# Reading an antibody interface with a plasmid stabilization protein

The starting design is an antibody Fv that lies across the helices and strands of its target, a plasmid stabilization protein from Flavobacteriales. Every structure and outcome here reflects a computed view of the interface, and none comes from a laboratory measurement.

Target sequence: MKIVWEDRALSDLKNAISFIKLQSPKNAEMVLEKLIKLSESLSNMPYKFPKEPVYNRENIRFVTKWSFKIIYQVENEMIIILRIFSIHQNPDKILE

Starting design: VH: EVQLVQSGAEVKKPGESLKISCKGSGYYFLIYKIGWVRQMPGKGLEWMGDIYIIKSETTYSEKFKVQVTISADKSISTAYLQWSSLKASDTAMYYCARIGSAMFRKLEGVIQYWGQGTLVTVSS VL: DIVMTQTPLSLSVTPGQPASISCRSSQSLLDSNGDTFLHWYLQKPGQSPQLLIYKVSNRASGVPDRFSGSGSGTDFTLKISRVEAEDVGVYYCSQSRTSPITFGQGTKVEIK

A model of the two together, with the target as the first chain:
């Protein structure tokens, strides 16, 4: 399965990494690489992670890594990364 | 705005080493590939290879695989093309180019931005 | 390696007239997701190449609508509906379906 990122998820990623980079550039680079690798792993059994409850669609799932909730959609032969959401943010902002 | 700024023209002799640079700005440097394209005088375009920045993962054309080294310094958003021993046949224009990585839905493998070119002249 | 063959290699066009460039690949450029990895670049005199069209028919930002791409599989066409003086240069087709990325020989477009 092909893994692609929506523009909002790329923006979320940039913002999250920029925040970490202020404290530790080395940690920011490591987090970036690990999040990309996690997204690539989603092609293996893409429905094994739970449905995302705010979207409430069978094909929209999430996985948590550190303080980040990675929200993705399973579509035909693709996995589409929709959001990189901080678990410290108000859940109502997921759809924003 | 997206920019790829290359190092200046070089005049070299056969056997000398050379490292030319390409600095990216105005975009998230780490999640793209930077490729290198050769254009010999009066000739067409030849892809030499590229580097996926965040993974430091290089891919080379077989023609260039042993002739050049592609690298990057993530801390200064810069990619490099390097020869250990130049030949007169290396006289060409060298472009760096931003190539969409596999994570991009529409732009994978697309060369969307090009540097201004670095003219390398190797004369015996 | 996928060989890209352009025809013609040179075009001389009266301003305001149409132009058409053909590109043929030695293998299909279609992937399993329905994407076709055929792109067009323009190198104006003394300039770096610039992206015109990606994935057969998608115009890059800022590219006028007089440029259009079409084709499928192994046969592709770039059309300029009305050639203008600023369109002179060398046009390259390129594939990124498989490594190495390869280019056609180029088509030089001139105004007569």
């Amino acid at each position: 399965m092909k893994i692609v990122w929506e523009d909002r998820a790329l923006s979320d990623l940039k913002n999250a990494i920029s925040f970490i980079k202020l404290q530790s550039p080395k940690n920011a680079e490591m987090v970036l690489e690990k999040l990309i690798k996690l997204s690539e792993s989603l092609s293996n059994m893409p429905y094994k992670f739970p449905k995302e409850p705010v979207y409430n669609r069978e094909n929209i799932r999430f996985v948590t890594k550190w303080s980040f909730k990675i929200i993705y959609q399973v579509e035909n032969e693709m996995i589409i990364i929709l959001r990189i959401f901080s678990i410290h943010q108000n859940p109502d902002k997921i759809l924003e | 705005e997206v920019q790829l700024v290359q190092s200046g023209a070089e005049v070299k002799k056969p056997g000398e080493s050379l490292k030319i640079s390409c600095k990216g700005s105005g975009y998230y440097f780490l999640i793209y590939k930077i490729g290198w394209v050769r254009q010999m005088p009066g000739k067409g375009l030849e892809w030499m290879g590229d580097i996926y920045i965040i993974k430091s993962e290089t891919t080379y054309s077989e023609k260039f695989k042993v002739q050049v080294t592609i690298s990057a310094d993530k801390s200064i958003s810069t990619a490099y093309l390097q020869w250990s021993s130049l030949k007169a046949s290396d006289t060409a224009m060298y472009y760096c180019a931003r190539i969409g990585s596999a994570m991009f839905r529409k732009l994978e493998g697309v060369i969307q931005y090009w540097g201004q070119g670095t003219l390398v002249t190797v004369s015996s | 390696d996928i060989v890209m063959t352009q025809t013609p290699l040179s075009l001389s066009v009266t301003p305001g007239q149409p132009a058409s460039i053909s590109c043929r690949s030695s293998q299909s450029l279609l992937d399993s997701n329905g994407d076709t990895f055929l792109h067009w670049y323009l190198q104006k005199p003394g300039q770096s190449p610039q992206l015109l069209i990606y994935k057969v028919s998608n115009r890059a930002s800022g590219v006028p609508d007089r440029f259009s791409g079409s084709g499928s599989g192994t046969d592709f066409t770039l059309k300029i509906s009305r050639v203008e003086a600023e369109d002179v240069g060398v046009y390259y087709c390129s594939q990124s379906r498989t490594s190495p990325i390869t280019f056609g020989q180029g088509t030089k477009v001139e105004i007569k």

Residues are numbered sequentially along each chain, without an antibody numbering scheme. On the target's helices, heavy-chain Tyr28 rests against Lys14 and Ile17, heavy-chain Leu30 against Leu32, and heavy-chain Ile54 against Leu32, Glu33 and Ile36. Heavy-chain Lys55 and framework Lys74 form salt bridges with target Glu40 and Glu29, respectively.

In CDR-H3, heavy-chain Met103, Phe104 and Arg105 meet target Trp5, Leu10 and Val4, in that order. Target Lys2 pairs with heavy-chain Glu108 and light-chain Asp35, while also lying near the positive charge of light-chain Lys55.

Each mutant is made from, and compared with, the best design so far, called the parent.

## The tip of CDR-H3

Problem: Heavy-chain Phe104 rests against Leu10 on a target helix. Is it true that Phe104Tyr would leave predicted binding unaffected?

Solution: No, predicted binding drops sharply, and the mutant has no reliable placement on the target. No contacts can be read, but the added hydroxyl may be costly to bury beside a leucine.

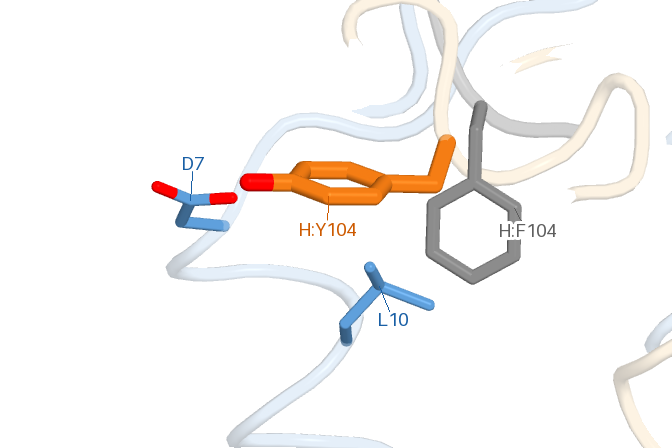
Heavy-chain Phe104Tyr, with the old side chain in gray, the new one in orange, and target Asp7 and Leu10 in blue. Dashes in these pictures mark polar contacts in a single prediction; the text counts only contacts that most of the models share.

Problem: Heavy-chain Phe104Trp puts a double ring at that same contact with target Leu10. Is this mutant expected to hold on as well as the parent?

Solution: No, it is predicted to hold on far less well. Its position is again uncertain. Together, the two replacements suggest little room for anything larger than phenylalanine.

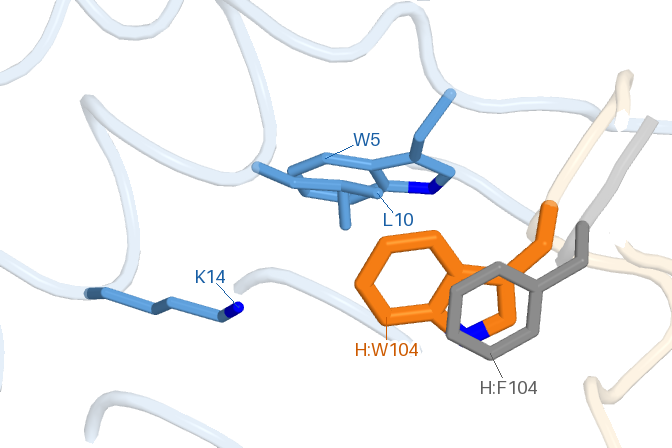
Heavy-chain Phe104Trp beside target Trp5, Leu10 and Lys14.

Problem: Heavy-chain Met103 lies against target Trp5, and their backbones share a hydrogen bond. After Met103Tyr, how well does the antibody bind?

Solution: Much less well, by prediction, so the starting design remains the parent. No dependable complex emerges. A rigid ring may be unable to follow the path of a flexible methionine while the backbones stay paired.

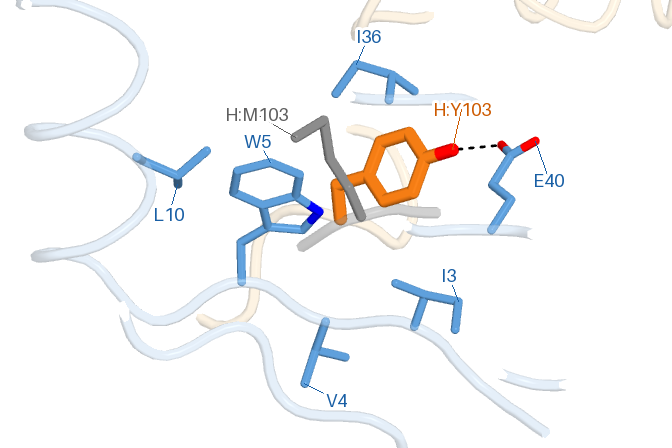
Heavy-chain Met103Tyr among target Ile3, Val4, Trp5, Leu10, Ile36 and Glu40.

## CDR-L1 and CDR-H3 around the target's strands

Problem: Light-chain Asn33, in CDR-L1, only grazes target Lys2 and Glu77. What is the verdict on Asn33Tyr?

Solution: Favourable: predicted binding improves, and this mutant becomes the parent. The tyrosine lies against target Lys2 and Met78 and forms a hydrogen bond to the backbone of Glu77. It probably spans a gap that asparagine leaves open, offering a ring to the nonpolar parts of lysine and methionine and a polar group to the backbone.

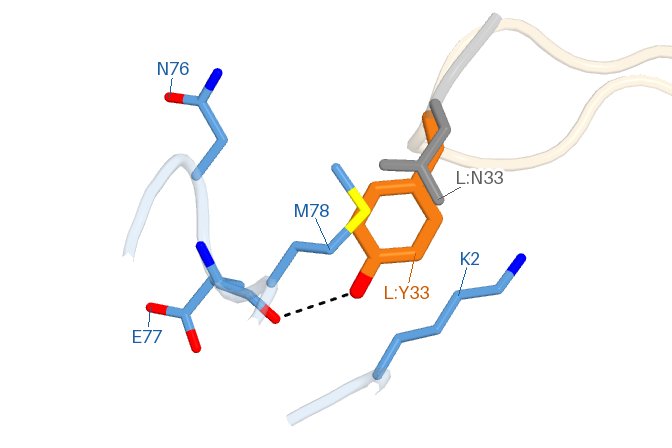
Light-chain Asn33Tyr near target Lys2, Asn76, Glu77 and Met78, with the old binder laid onto the new pose.

Problem: In this parent, heavy-chain Met103 touches target Trp5 and Ile36 and keeps its backbone hydrogen bond. True or false: Met103Phe would boost predicted affinity.

Solution: False; computed affinity falls steeply, and the antibody finds no convincing seat. Since rings fare badly here with or without a hydroxyl, their width and stiffness are the likely trouble.

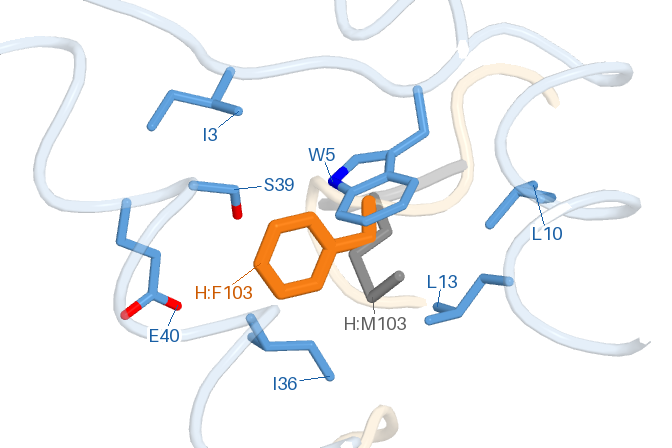
Heavy-chain Met103Phe with nearby target residues, including Trp5, Leu10, Leu13 and Ile36.

Problem: Heavy-chain Phe104 still leans on target Leu10. Is the smaller, branched side chain of Phe104Ile good or bad for binding?

Solution: Bad in this parent, with weaker predicted binding. Isoleucine only brushes Leu10. Heavy-chain Met103 loses its backbone bond to target Trp5, heavy-chain Ile31 loses contact with target Leu32, and heavy-chain Lys74 comes near the like charge of target Lys37. The shorter side chain seems to shift the wider fit.

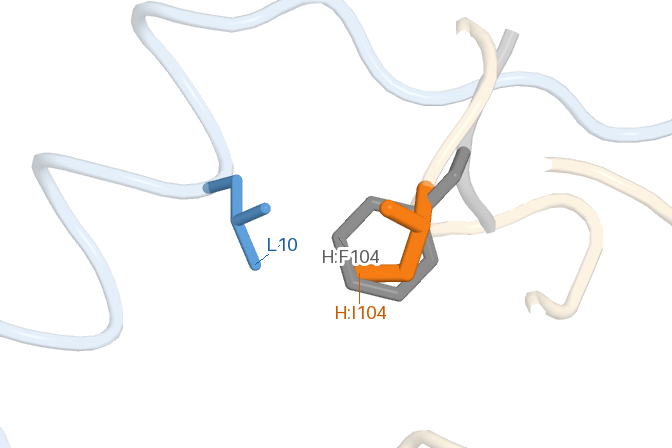
Heavy-chain Phe104Ile beside target Leu10.

Problem: Heavy-chain Glu108 forms a salt bridge with target Lys2. Is it true that Glu108Pro would make no difference to predicted binding?

Solution: No, modelled binding drops. Proline makes no lasting contact with the target. A salt bridge appears between heavy-chain Arg105 and target Glu6, but apparently does not repay the loss of the pairing with Lys2.

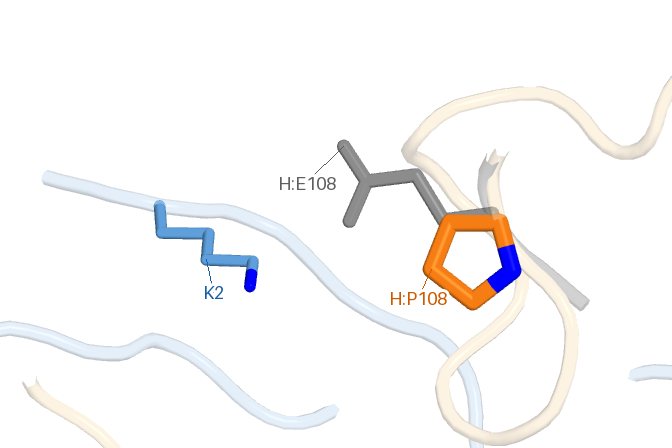
Heavy-chain Glu108Pro and target Lys2.

Problem: Light-chain Tyr33 touches target Lys2 and Met78 and bonds to the backbone of Glu77. Does the Tyr33Leu mutant still grip the target as well?

Solution: No, its predicted grip is far weaker, and tyrosine stays. Leucine keeps only the Met78 contact, while heavy-chain Ile31 parts from target Leu32. Hydrophobicity alone appears insufficient, since leucine lacks both the reach and the hydroxyl of tyrosine.

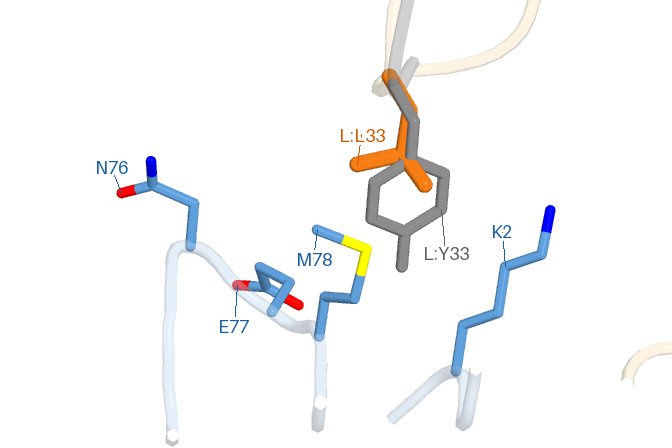
Light-chain Tyr33Leu near target Lys2, Asn76, Glu77 and Met78.

## Along the CDR-H3 loop

Problem: Heavy-chain Ser101 has no consistent contact with the target. After Ser101Pro, how well does the antibody bind?

Solution: Better, according to the prediction, and the replacement is carried forward. Proline makes no regular contact either, but heavy-chain Arg105 now reaches target Met78, while heavy-chain Met103 leaves target Ile36. That exchange does not clearly explain the gain. Proline restricts the backbone and may hold the loop in a useful shape.

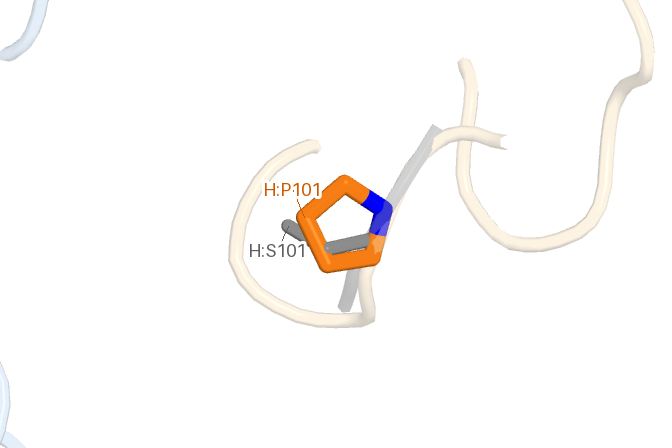
Heavy-chain Ser101Pro, with no target residue close enough to be drawn.

Problem: Heavy-chain Arg105 now lies across target Val4 and Met78. What is the verdict on Arg105Pro?

Solution: Strongly unfavourable, with much weaker computed binding. Proline keeps Val4 but loses Met78. It is probably too short to span both, and may also strain this part of the loop.

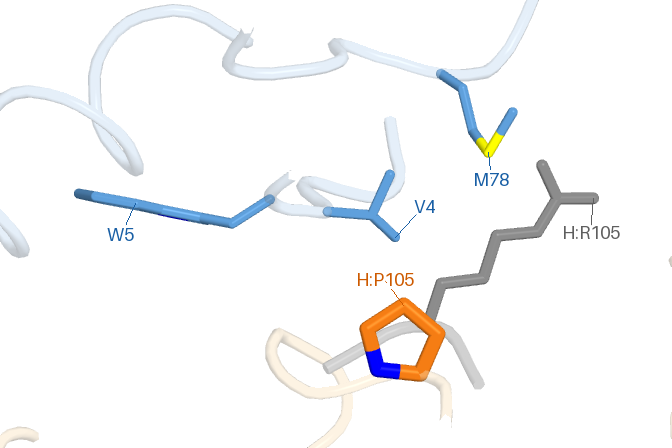
Heavy-chain Arg105Pro beside target Val4, Trp5 and Met78.

Problem: The parent now carries heavy-chain Pro101, and its Phe104 still meets target Leu10. True or false: Phe104Ile would raise predicted affinity in this setting.

Solution: True, predicted affinity goes up, and this mutant becomes the parent. Isoleucine now sits against Leu10, which it previously only brushed. The two backgrounds differ only by Ser101Pro, so the proline plausibly positions the loop where a shorter side chain can reach.

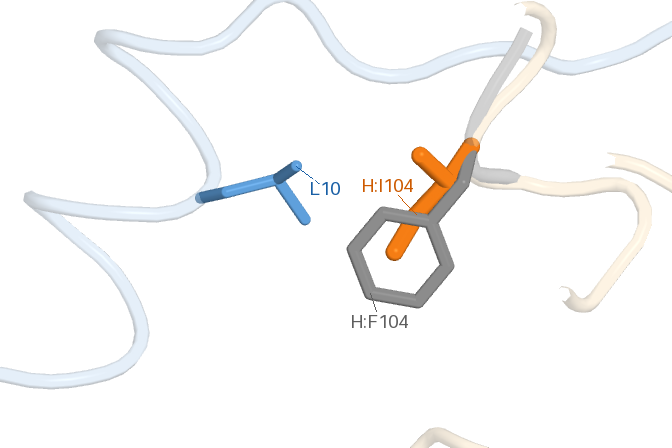
Heavy-chain Phe104Ile with target Leu10.

## CDR-H1 and CDR-H2 on the helices

Problem: Heavy-chain Ile31, in CDR-H1, nestles against target Leu32. Good or bad for binding: Ile31Glu?

Solution: Very bad, as modelled, with no trustworthy bound arrangement. A likely cause is the cost of taking a carboxylate out of water and setting it against a hydrophobic patch.

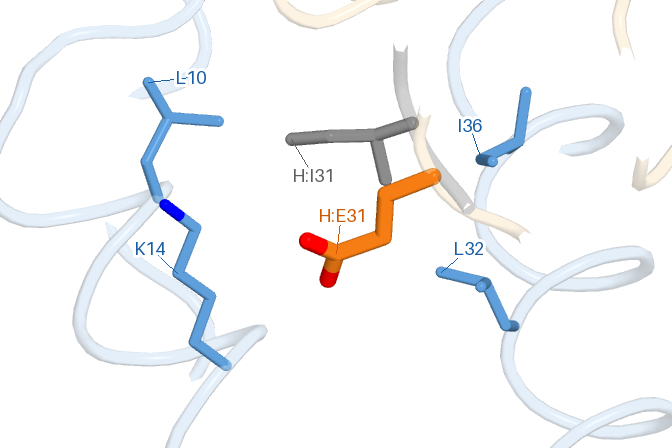
Heavy-chain Ile31Glu among target Leu10, Lys14, Leu32 and Ile36.

Problem: Heavy-chain Ile54, in CDR-H2, covers target Leu32, Glu33 and Ile36. Is it true that Ile54Arg would leave predicted binding unchanged?

Solution: No, predicted binding falls a long way, although arginine forms salt bridges with target Glu33 and Glu40 and still touches Ile36. Its contact with Leu32 is gone. Heavy-chain Tyr28 moves from target Lys14 to Ile17, heavy-chain Lys74 stops resting on target Glu29, and light-chain Tyr33 loses a hydrogen bond to the backbone of target Lys2. The new charge pairs seem to come at the expense of a close overall fit.

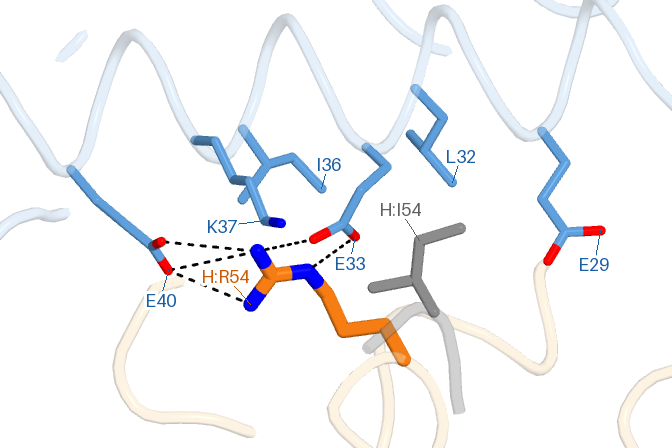
Heavy-chain Ile54Arg facing target Glu29, Leu32, Glu33, Ile36, Lys37 and Glu40.

## CDR-H3 beside target Lys2 and Val4

Problem: Heavy-chain Glu108 remains paired with target Lys2. Does the Glu108Lys mutant hold on as well as the parent?

Solution: No, it is expected to hold on far more weakly, and its placement is unresolved. Reversing the charge presumably turns attraction into repulsion. Along with the proline result, this argues for an acid here.

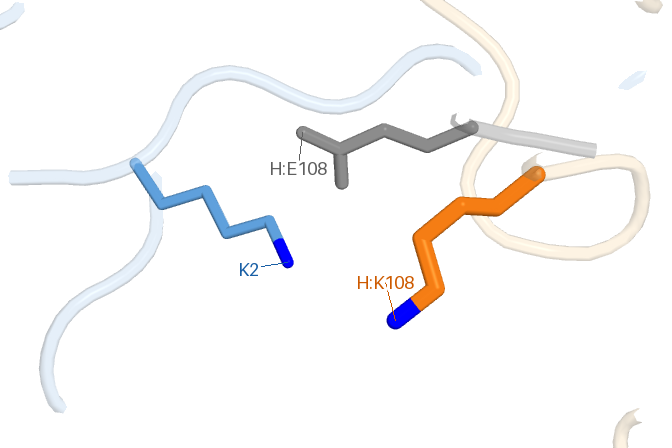
Heavy-chain Glu108Lys and target Lys2.

Problem: Heavy-chain Arg105 touches target Val4 and Met78, but sits near the like charge of target Lys2. After Arg105Tyr, how well does the antibody bind?

Solution: Far less well, by prediction. Tyrosine meets Lys2 and Val4 but misses Met78. Heavy-chain Met103 and Ile104 gain contacts with target Leu10 and Trp5, respectively, while heavy-chain Lys74 loses its packing against target Glu29. Target Lys2 also loses a salt bridge to light-chain Asp31 and its backbone hydrogen bond to light-chain Tyr33, suggesting that the ring disturbs the light chain's hold.

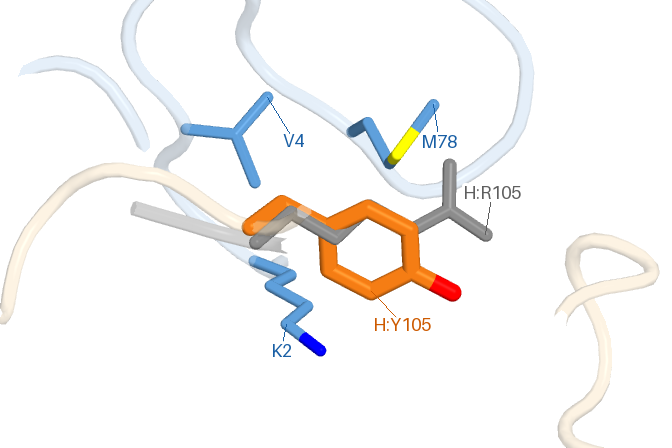
Heavy-chain Arg105Tyr beside target Lys2, Val4 and Met78.

Problem: Glutamine offers a flexible, neutral side chain where heavy-chain Arg105 meets target Val4 and Met78. What is the verdict on Arg105Gln?

Solution: Unfavourable, with much weaker predicted binding and no settled complex to inspect. Any relief from repulsion is apparently outweighed by losing arginine's length or its charged tip.

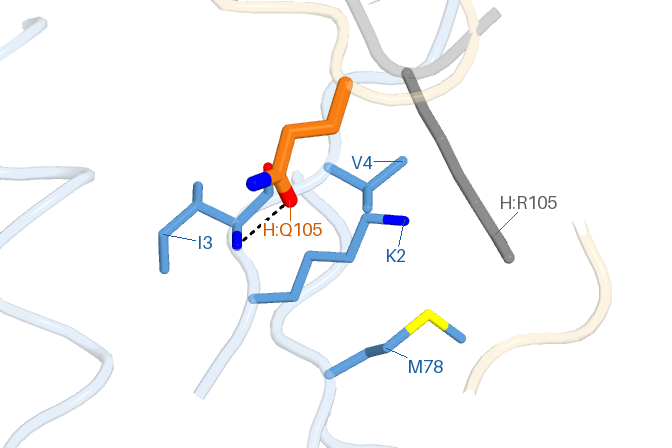
Heavy-chain Arg105Gln near target Lys2, Ile3, Val4 and Met78.

Problem: Target Val4 and Met78, the packing partners of heavy-chain Arg105, are both hydrophobic. True or false: Arg105Ile would boost predicted affinity.

Solution: False; computed affinity drops greatly, and the binding geometry is uncertain. A short, branched side chain probably cannot stand in for arginine's long stem.

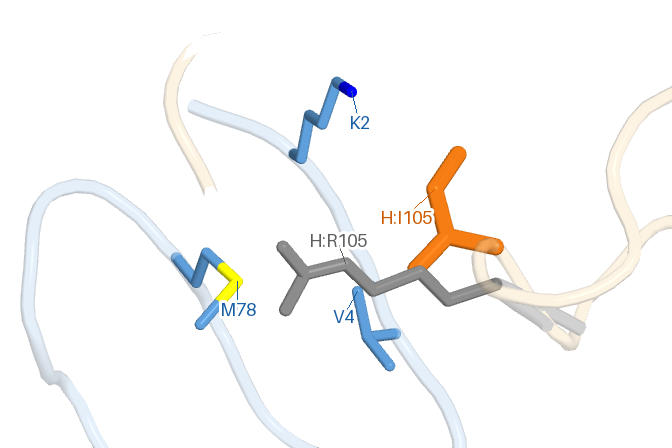
Heavy-chain Arg105Ile with target Lys2, Val4 and Met78.

Problem: Heavy-chain Arg105 still spans target Val4 and Met78, but its neighbour has become Ile104 since proline was tried. Good or bad for binding: Arg105Pro in this parent?

Solution: Bad, by a wide predicted margin, and the parent stands. Proline again touches only Val4, which supports the idea that this position needs reach.

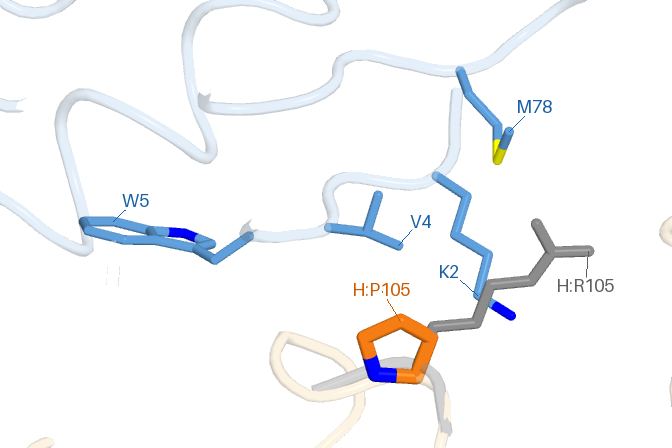
Heavy-chain Arg105Pro among target Lys2, Val4, Trp5 and Met78.

## The whole interface

The best design combines light-chain Asn33Tyr with heavy-chain Ser101Pro/Phe104Ile. It is predicted to bind far better than the starting design, and its interface is modelled with confidence.

Its sequence: VH: EVQLVQSGAEVKKPGESLKISCKGSGYYFLIYKIGWVRQMPGKGLEWMGDIYIIKSETTYSEKFKVQVTISADKSISTAYLQWSSLKASDTAMYYCARIGPAMIRKLEGVIQYWGQGTLVTVSS VL: DIVMTQTPLSLSVTPGQPASISCRSSQSLLDSYGDTFLHWYLQKPGQSPQLLIYKVSNRASGVPDRFSGSGSGTDFTLKISRVEAEDVGVYYCSQSRTSPITFGQGTKVEIK

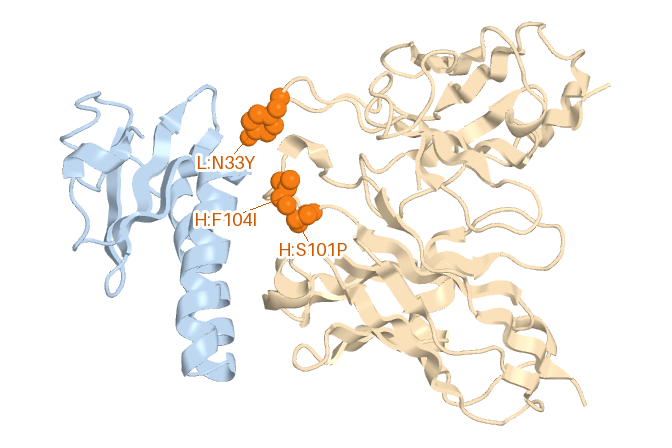
The whole final complex, with the target in pale blue, the binder in pale orange, and side chains that differ from the start as orange spheres.

What does this target want from a binder? On its helices, the predictions favor hydrophobic side chains around Leu32 and Ile36, particularly heavy-chain Ile31 and Ile54. Heavy-chain Tyr28, Leu30, Lys55 and Lys74 also make contacts, though no replacement tests their importance.

In CDR-H3, they favor a flexible heavy-chain Met103 paired with the backbone of target Trp5, and a long Arg105 reaching target Val4 and Met78. Heavy-chain position 104 suits a nonpolar side chain no larger than phenylalanine, with isoleucine preferred only once Pro101 is present. Around target Lys2, they favor an acid at heavy-chain position 108, accompanied by light-chain Asp31 and Asp35, and a light-chain Tyr33 that combines packing with hydrogen bonds to the target's backbone.

The predictions argue against aromatic rings at heavy-chain position 103, extra bulk at 104, trading away Arg105 or Glu108, and putting charges into the hydrophobic helix contacts, even where new salt bridges can form.